The site on this Fructobacillus acetyltransferase posed a mixed chemical problem. Its strands displayed aromatic rings among acidic and basic side chains, while a polar loop near the end of the chain offered exposed backbone. A binder had to cover the rings and also compensate for the water stripped from the polar groups around them.

The target sequence, possibly a single domain of the enzyme, was: MTITAKPGFFYYEQDGEKMGEVSYLTEDHGQVFTLYHTYVDPSLRGQNIAKNLVDAVVEKARNENKKVRPACRYAAVLFRRFPDDYADVALPAAEGHNKDSSAT

The starting binder was a nanobody (VHH) with the sequence: QVQLQESGGGLVQPGGSLRLSCAASGFTSSSYSMYWVRQAPEKGLEWVSTIDLEDGTIYYKDSVKGRFTVSRDNAKNTLYLQMNSLKPEDAAQYYCATSDYESTRHEPYRGQGTQVTVSS

The predicted pose of the binder on its target:
Amino acid sequence: MTITAKPGFFYYEQDGEKMGEVSYLTEDHGQVFTLYHTYVDPSLRGQNIAKNLVDAVVEKARNENKKVRPACRYAAVLFRRFPDDYADVALPAAEGHNKDSSAT
Amino acid sequence: QVQLQESGGGLVQPGGSLRLSCAASGFTSSSYSMYWVRQAPEKGLEWVSTIDLEDGTIYYKDSVKGRFTVSRDNAKNTLYLQMNSLKPEDAAQYYCATSDYESTRHEPYRGQGTQVTVSS
Repeated sequence: MTITAKPGFFYYEQDGEKMGEVSYLTEDHGQVFTLYHTYVDPSLRGQNIAKNLVDAVVEKARNENKKVRPACRYAAVLFRRFPDDYADVALPAAEGHNKDSSAT
Repeated sequence: QVQLQESGGGLVQPGGSLRLSCAASGFTSSSYSMYWVRQAPEKGLEWVSTIDLEDGTIYYKDSVKGRFTVSRDNAKNTLYLQMNSLKPEDAAQYYCATSDYESTRHEPYRGQGTQVTVSS
């Protein structure tokens, strides 16, 4: 299982197809990774692929003495479920209370 | 390929409102989020909000929660940012952006941006 690093994202491939990714922005004068996108192909859900992708961002943050702000659903839930595992890097989740809604 | 065009910026007094629009085209099945970022003088690029296009969950920077609202017109592939109670610190060039990994680019697509100015 191979996770590939690129500037601003990590991805997982299976047989040459991109099956998962995580995206982030560097903010606060280089001190924070805001993790704003996590995707895993539905056929691979439940196999820890999304966790491994988020953990790649977390390890990069640890190696660079940075913090991680979860700004996507998966990362926000992950940090809340396992607070001790991420305490050294975690910033509060950025969730709002509204969802995508039609105009009314 | 993905194309994005922002509009709706302008000059507004503190406490005023603006609605930004992001017209999007060229989306592929691999495009799973859109977001708003901004850049002010003396600051780097700053994240404002993300929408997850799969489940509709929306995330906001703490300083804009309760004042800014993201919405989408499902029929027109248009993302909106309603900005209320604007403050001088909200003044910036605003961009909408998306990640589309079928592109040869590693950086997100974004448009040319739209300027928001809040009078002192």

Residues are numbered sequentially along each chain, without an antibody numbering scheme. All structures and outcomes came from computational prediction, and none was measured in an assay. In the starting model, CDR1 lay against target Y36, H37 and Y39, CDR2 met target R73 and ran along the polar loop, and CDR3 reached target F9 and Y39. Each mutant was made from, and compared with, the best design so far, called the incumbent.

The CDR1 edit Y32->L left predicted affinity about the same. The tyrosine had rested against target Y39, whereas the leucine only grazed target R45. That pairing of rings therefore seemed dispensable in the starting design, which remained the incumbent.

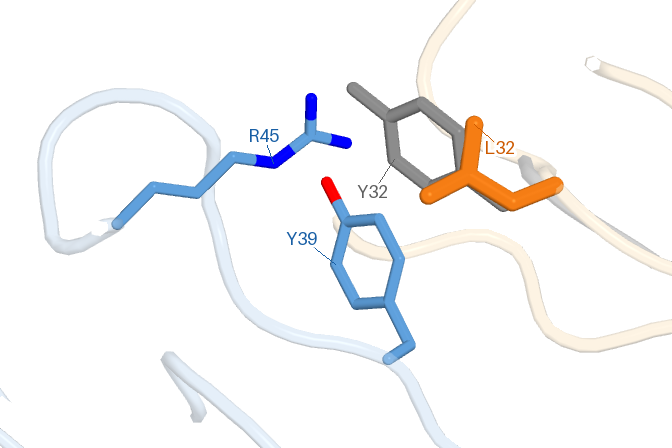
Y32->L with target Y39 and R45, the old binder overlaid on the new pose; the old side chain is gray, the new one orange and target residues blue. Throughout, dashed lines are the polar contacts of just the one model drawn; the discussion ignores those that don't recur across predictions.

The double mutant I58->L/H106->Y also had essentially unchanged predicted affinity and was not kept. In CDR2, leucine preserved the main-chain hydrogen bond to target G96 and the packing against K99, and it added contact with target D100. In CDR3, tyrosine stayed on target F9 while reaching Y11 and K18 and hydrogen-bonding to E13. The wider contacts brought no net benefit, although opposing effects of the two edits could not be excluded.

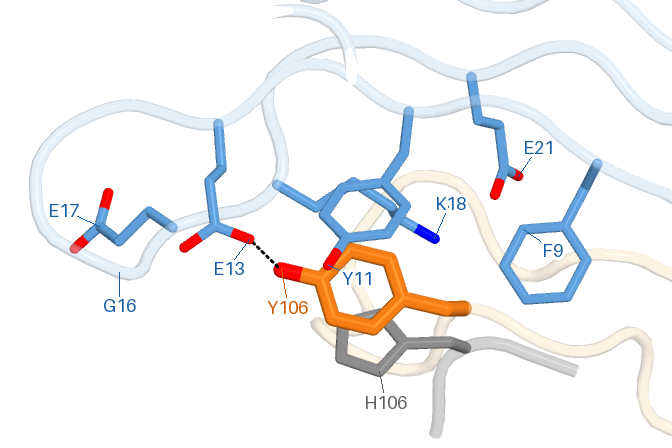
H106->Y near target F9, Y11, E13 and K18, with the old binder overlaid on the new pose.

Predicted affinity was higher with S33->E, and this CDR1 mutant became the incumbent. Both serine and glutamate hydrogen-bonded to target H37, but a carboxylate is a stronger acceptor and may have suited the imidazole better. The hold on the polar loop also grew, as binder I58 gained packing against target N98 and D100 and framework V70 formed a backbone hydrogen bond to target N98.

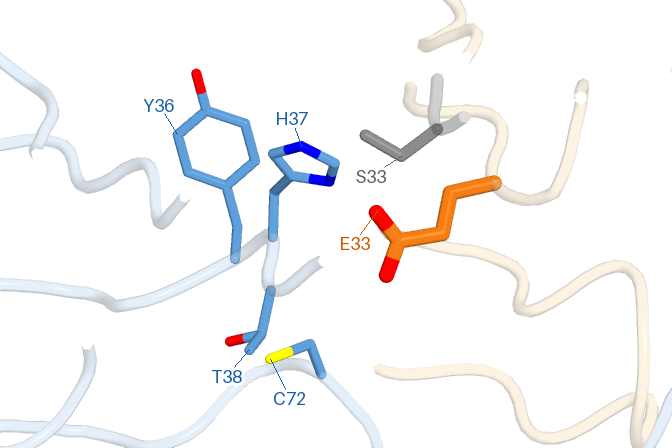
S33->E beside target Y36, H37, T38 and C72.

Combining I58->F/R105->E gave lower predicted affinity. Phenylalanine kept the backbone bond to target G96 and contact with N98 but no longer lay against K99 or D100. Target D100 also lost its backbone bond with binder G56 and its salt bridge with binder R72. In CDR3, the backbone bond from position 105 to target K18 disappeared, and glutamate found no stable partner. This mutant alone could not assign the loss to either edit.

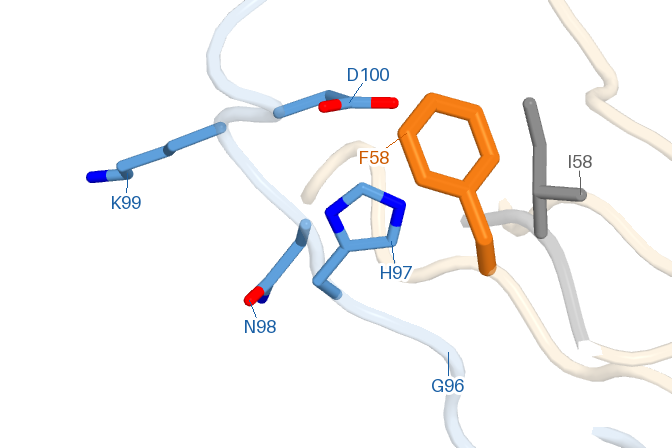
I58->F along the target loop from G96 to D100.

On its own, H106->Y lowered predicted affinity. The incumbent's histidine sat against target F9 and hydrogen-bonded to target E21. Tyrosine contacted F9 and K18 but gave up that bond, and the salt bridge between binder R72 and target D100 was lost as well. The added packing apparently did not repay these polar losses.

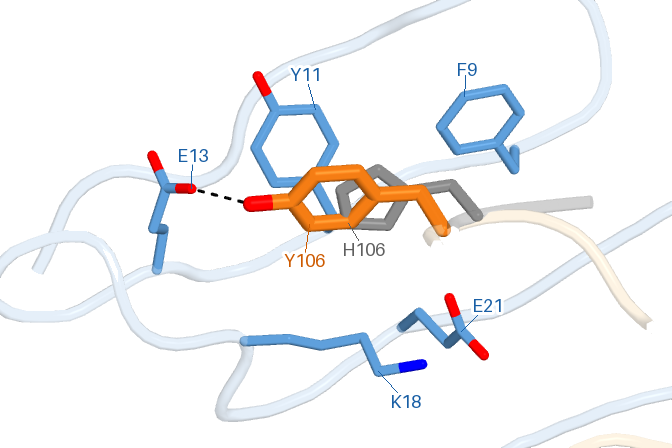
H106->Y among target F9, Y11, E13, K18 and E21.

The CDR2 mutant T50->V had far lower predicted affinity. Threonine had made only glancing contact with target Y36 and A71, and the mutant could not be placed on the target with confidence, so the contacts did not explain the loss. Because valine is nearly the same shape, the hydroxyl may have mattered, perhaps by supporting the conformation of CDR2.

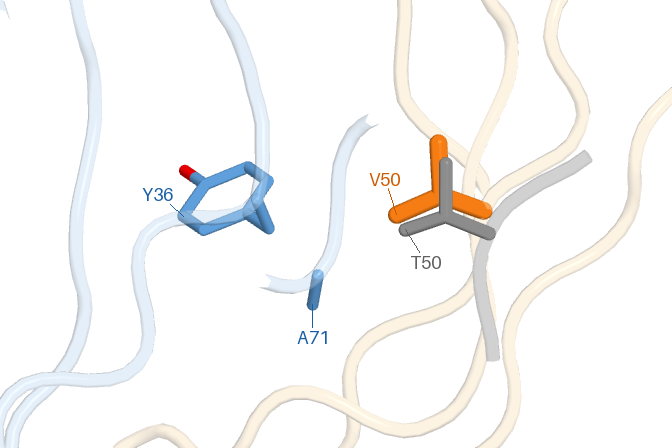
T50->V with target Y36 and A71.

When R105->E was made alone, predicted affinity was higher, and the edit was carried forward. A salt bridge with target K6 replaced the backbone bond to target K18, consistent with an acid suiting this lysine-bearing patch better than another base. Framework L45 gained contact with target L25, although binder Y35 lost a hydrogen bond to target H37. The result pointed to I58->F as the likely liability in the earlier pair.

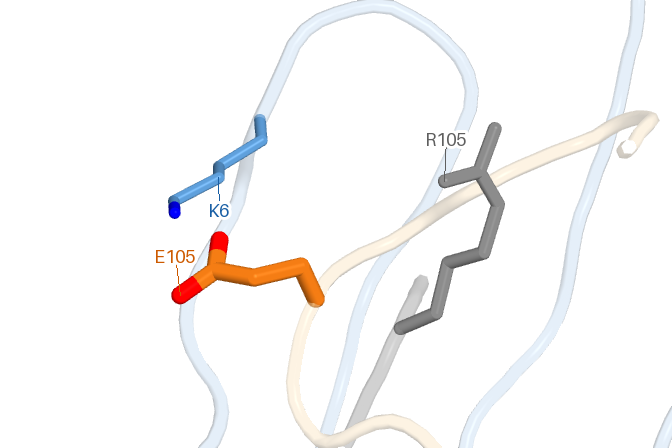
R105->E with target K6.

After I58->T, predicted affinity was far lower. Threonine retained the backbone bond to target G96 and the packing on N98, and even hydrogen-bonded to the N98 backbone, but it lost contact with target K99 and D100. The newly gained contacts of binder L45 and E105 also disappeared. A small polar side chain seemed a poor substitute for isoleucine's hydrocarbon surface along this loop.

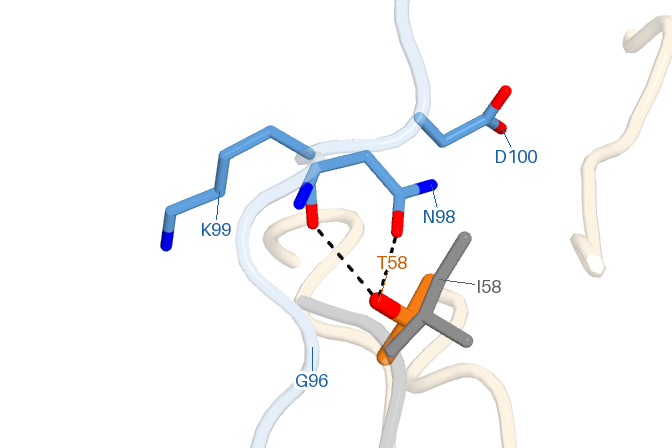
I58->T beside target G96, N98, K99 and D100.

Little changed in predicted affinity with Y35->F/Y59->V, so the incumbent stood. In CDR1, phenylalanine kept contact with target Y36 but not H37. In CDR2, tyrosine had packed against target A71, C72, A94 and E95, whereas valine merely brushed that region. The pose shifted: binder W47 traded target Y36 and A94 for E27 and R69, and binder T57 met target R73. This rearrangement may have offset the lost packing.

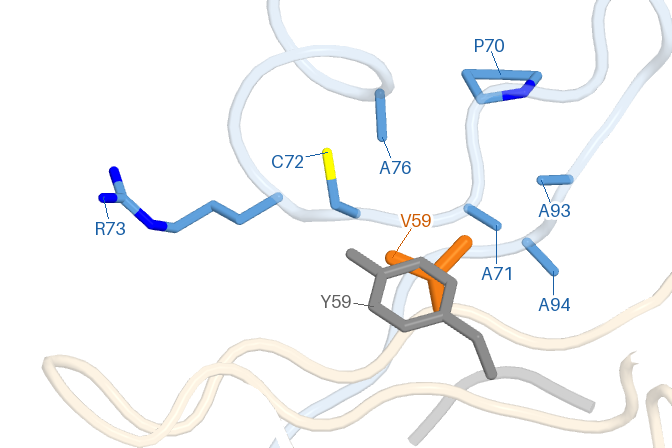
Y59->V near target P70 to R73, A76, A93 and A94.

The small CDR2 edit T57->S resulted in much lower predicted affinity. Threonine had leaned on target E95, while serine held no persistent contact. Binder I58 and V70 lost their contacts with target N98, and binder E105 lost its bridge to target K6, despite gains at target R45 and R73. Threonine's methyl group plausibly supplied packing, and its branching may have favored an extended backbone.

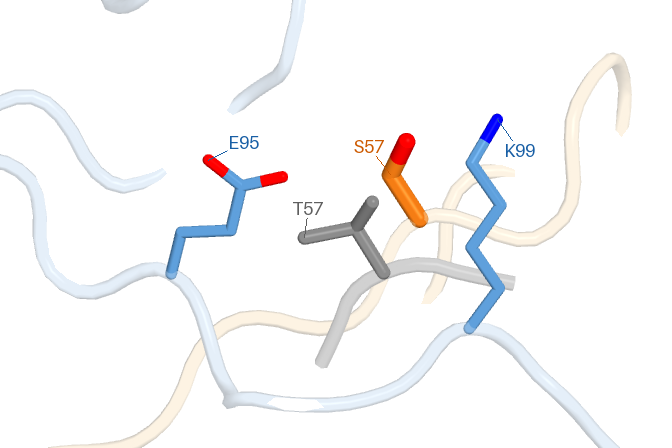
T57->S with target E95 and K99.

Predicted affinity was far lower for E33->Y/Y101->K. Tyrosine at position 33 still lay against target H37 but did not hydrogen-bond to it. In CDR3, the ring at position 101 had covered target E21 and H37, whereas lysine only skimmed the like-charged target K18. Binder D52 and T57 also lost their packing on target R73 and E95, respectively. Both edits removed an interaction with H37, and their shares could not be separated here.

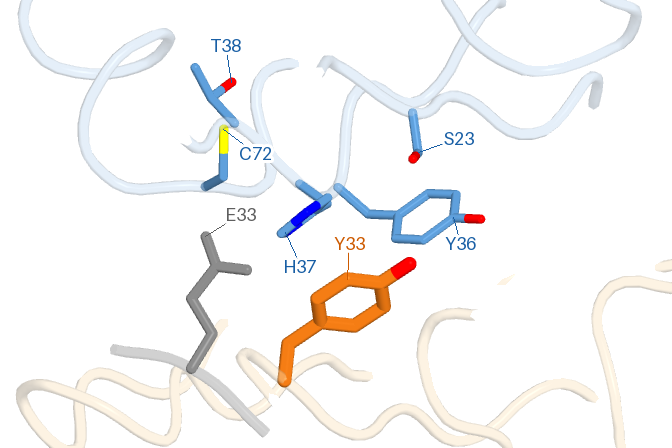
E33->Y among target S23, Y36, H37, T38 and C72.

The pair S30->R/P108->M gave higher predicted affinity and became the incumbent. Serine in CDR1 and proline in CDR3 had scarcely reached target Y39 and Y36, respectively, whereas arginine and methionine packed against those rings. Long, flexible side chains of these kinds suit aromatic faces, though neither edit was tested alone. Binder Y35 and S99 gained interactions with target H37, and binder D100 made a backbone bond to target K18. Packing of binder D52 on target R73 and of binder H106 on target F9 was lost.

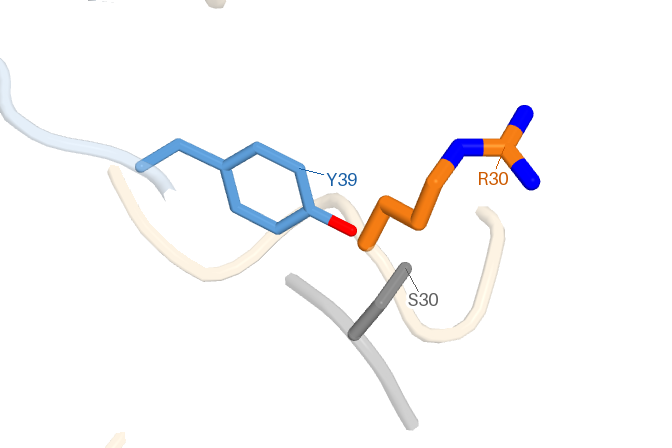
S30->R with target Y39.

Repeated on this incumbent, I58->T lowered predicted affinity. The backbone bond to target G96 survived, but packing against N98, K99 and D100 did not. Target D100 also lost its contacts with binder I51, G56 and R72, suggesting that isoleucine helped to position the loop for other partners.

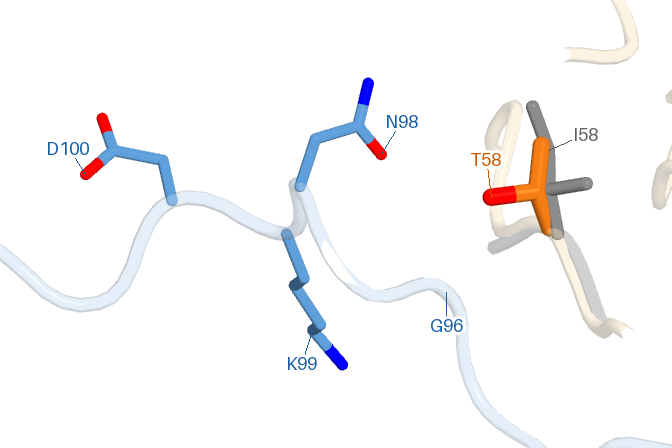
I58->T with target loop residues G96, N98, K99 and D100.

For Y35->G, predicted affinity was lower. Tyrosine had packed against target Y36 and H37 and hydrogen-bonded to H37, and glycine made no lasting contact. Binder Y32 also lost its bond to the target T38 backbone, and binder I51 and G56 parted from target D100. Since phenylalanine had been tolerated in a double mutant, the ring probably mattered more than its hydroxyl.

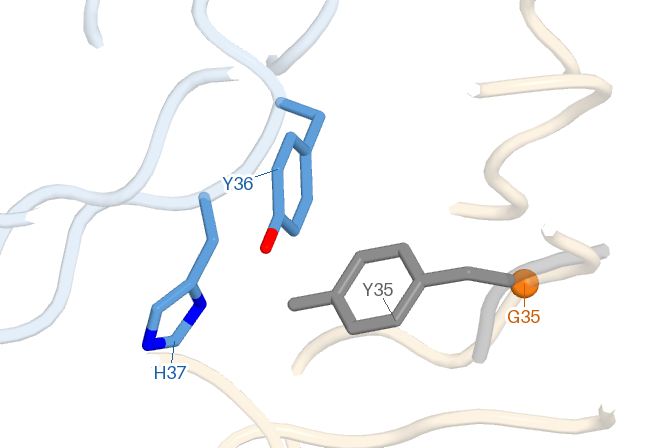
Y35->G beside target Y36 and H37.

The mutant I58->T/H106->Y had lower predicted affinity than the incumbent. Threonine bonded to the backbone of target G96 and N98 but again lacked isoleucine's packing. Tyrosine, like histidine in this background, hardly met target F9. The pair resembled I58->T alone, with no sign of rescue by the second edit.

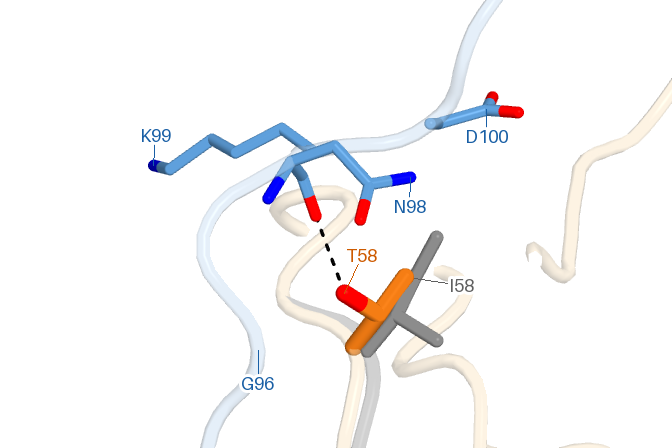
I58->T in the double mutant, near target G96, N98, K99 and D100.

With T57->S in this background, predicted affinity was lower. Packing against target E95 gave way to a marginal contact with target R73, and binder Y59, D62 and K65 lost interactions with target R73, R69 and A94, respectively. Gains elsewhere, including a salt bridge from binder R30 to target D41, evidently did not compensate.

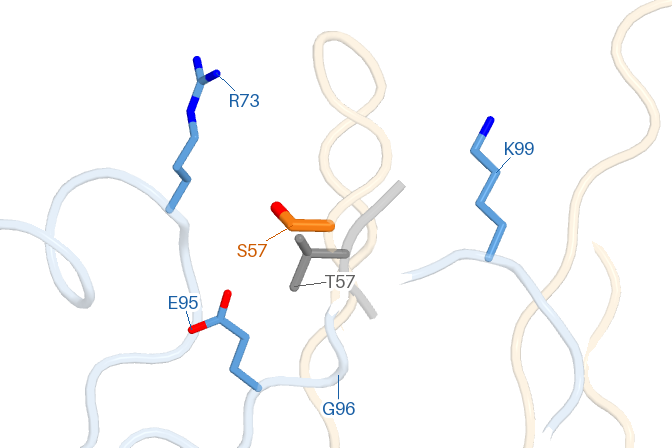
T57->S among target R73, E95, G96 and K99.

The edit H106->F led to lower predicted affinity. Both rings made only slight contact with target F9, so the local contacts did not explain the result. The visible losses lay elsewhere, between binder Y32 and the target T38 backbone and between binder I58 and Y60 and target N98.

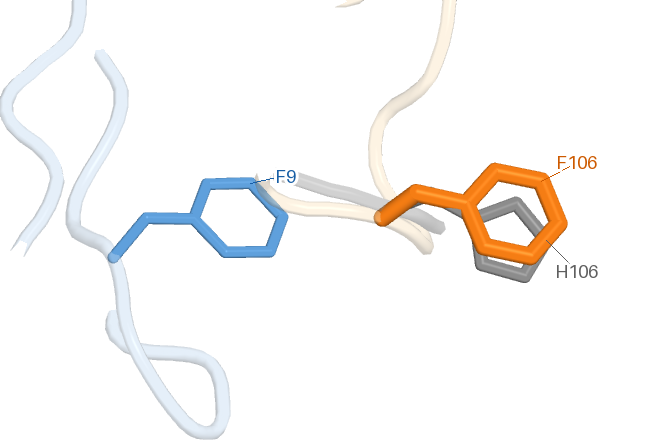
H106->F with target F9.

As a single edit, E33->Y made predicted affinity far lower. Tyrosine packed against target H37 and C72 and bonded to the backbone of target R73, but the hydrogen bond to H37 was gone, as was the bond from binder Y32 to target T38. This edit could thus have accounted for the earlier loss with E33->Y/Y101->K. Across serine, glutamate and tyrosine, the position appeared to reward a good hydrogen-bond partner for H37 more than bulk.

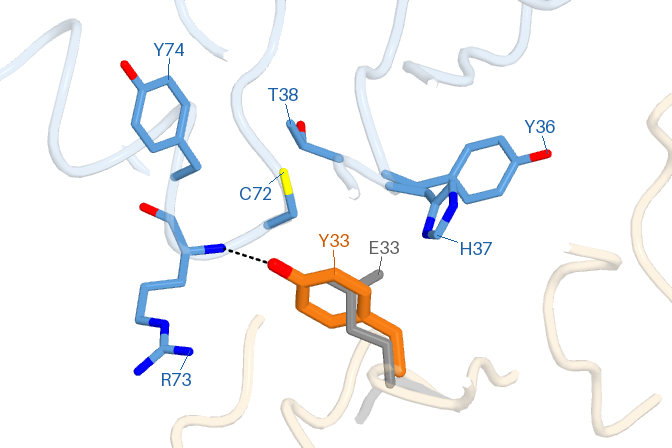
E33->Y near target Y36, H37, T38, C72, R73 and Y74.

The best design carried S30->R/S33->E/R105->E/P108->M. Its predicted affinity was far higher than that of the start, and its interface was modelled with confidence. Its sequence was: QVQLQESGGGLVQPGGSLRLSCAASGFTSRSYEMYWVRQAPEKGLEWVSTIDLEDGTIYYKDSVKGRFTVSRDNAKNTLYLQMNSLKPEDAAQYYCATSDYESTEHEMYRGQGTQVTVSS

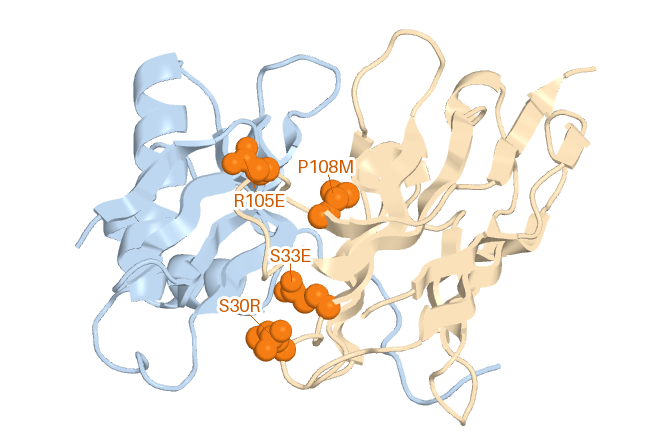
The whole final complex, with the target pale blue, the binder pale orange and side chains that differ from the start as orange spheres.

On the target's strands, the predictions favored glutamate at binder position 33 to hydrogen-bond to target H37, an aromatic ring at 35 against target Y36, and an acid at 105 facing target K6. Long side chains at binder positions 30 and 108, reaching target Y39 and Y36, were favored as a pair. Along the polar loop, the preferred arrangement paired the backbones of binder G56, I58 and Y60 with target D100, G96 and A94, supported by threonine at 57 and a medium-sized aliphatic side chain at 58. Binder D52, E54 and D55 formed salt bridges with target R73 in the final model, but their importance was not tested.

The predictions disfavored tyrosine at binder position 33, glycine at 35, valine at 50, serine at 57, threonine and probably phenylalanine at 58, and a lone exchange of H106 for a larger ring. Overall, they favored a binder that reached the target's rings and charges while leaving the close fit of CDR2 along the polar loop intact.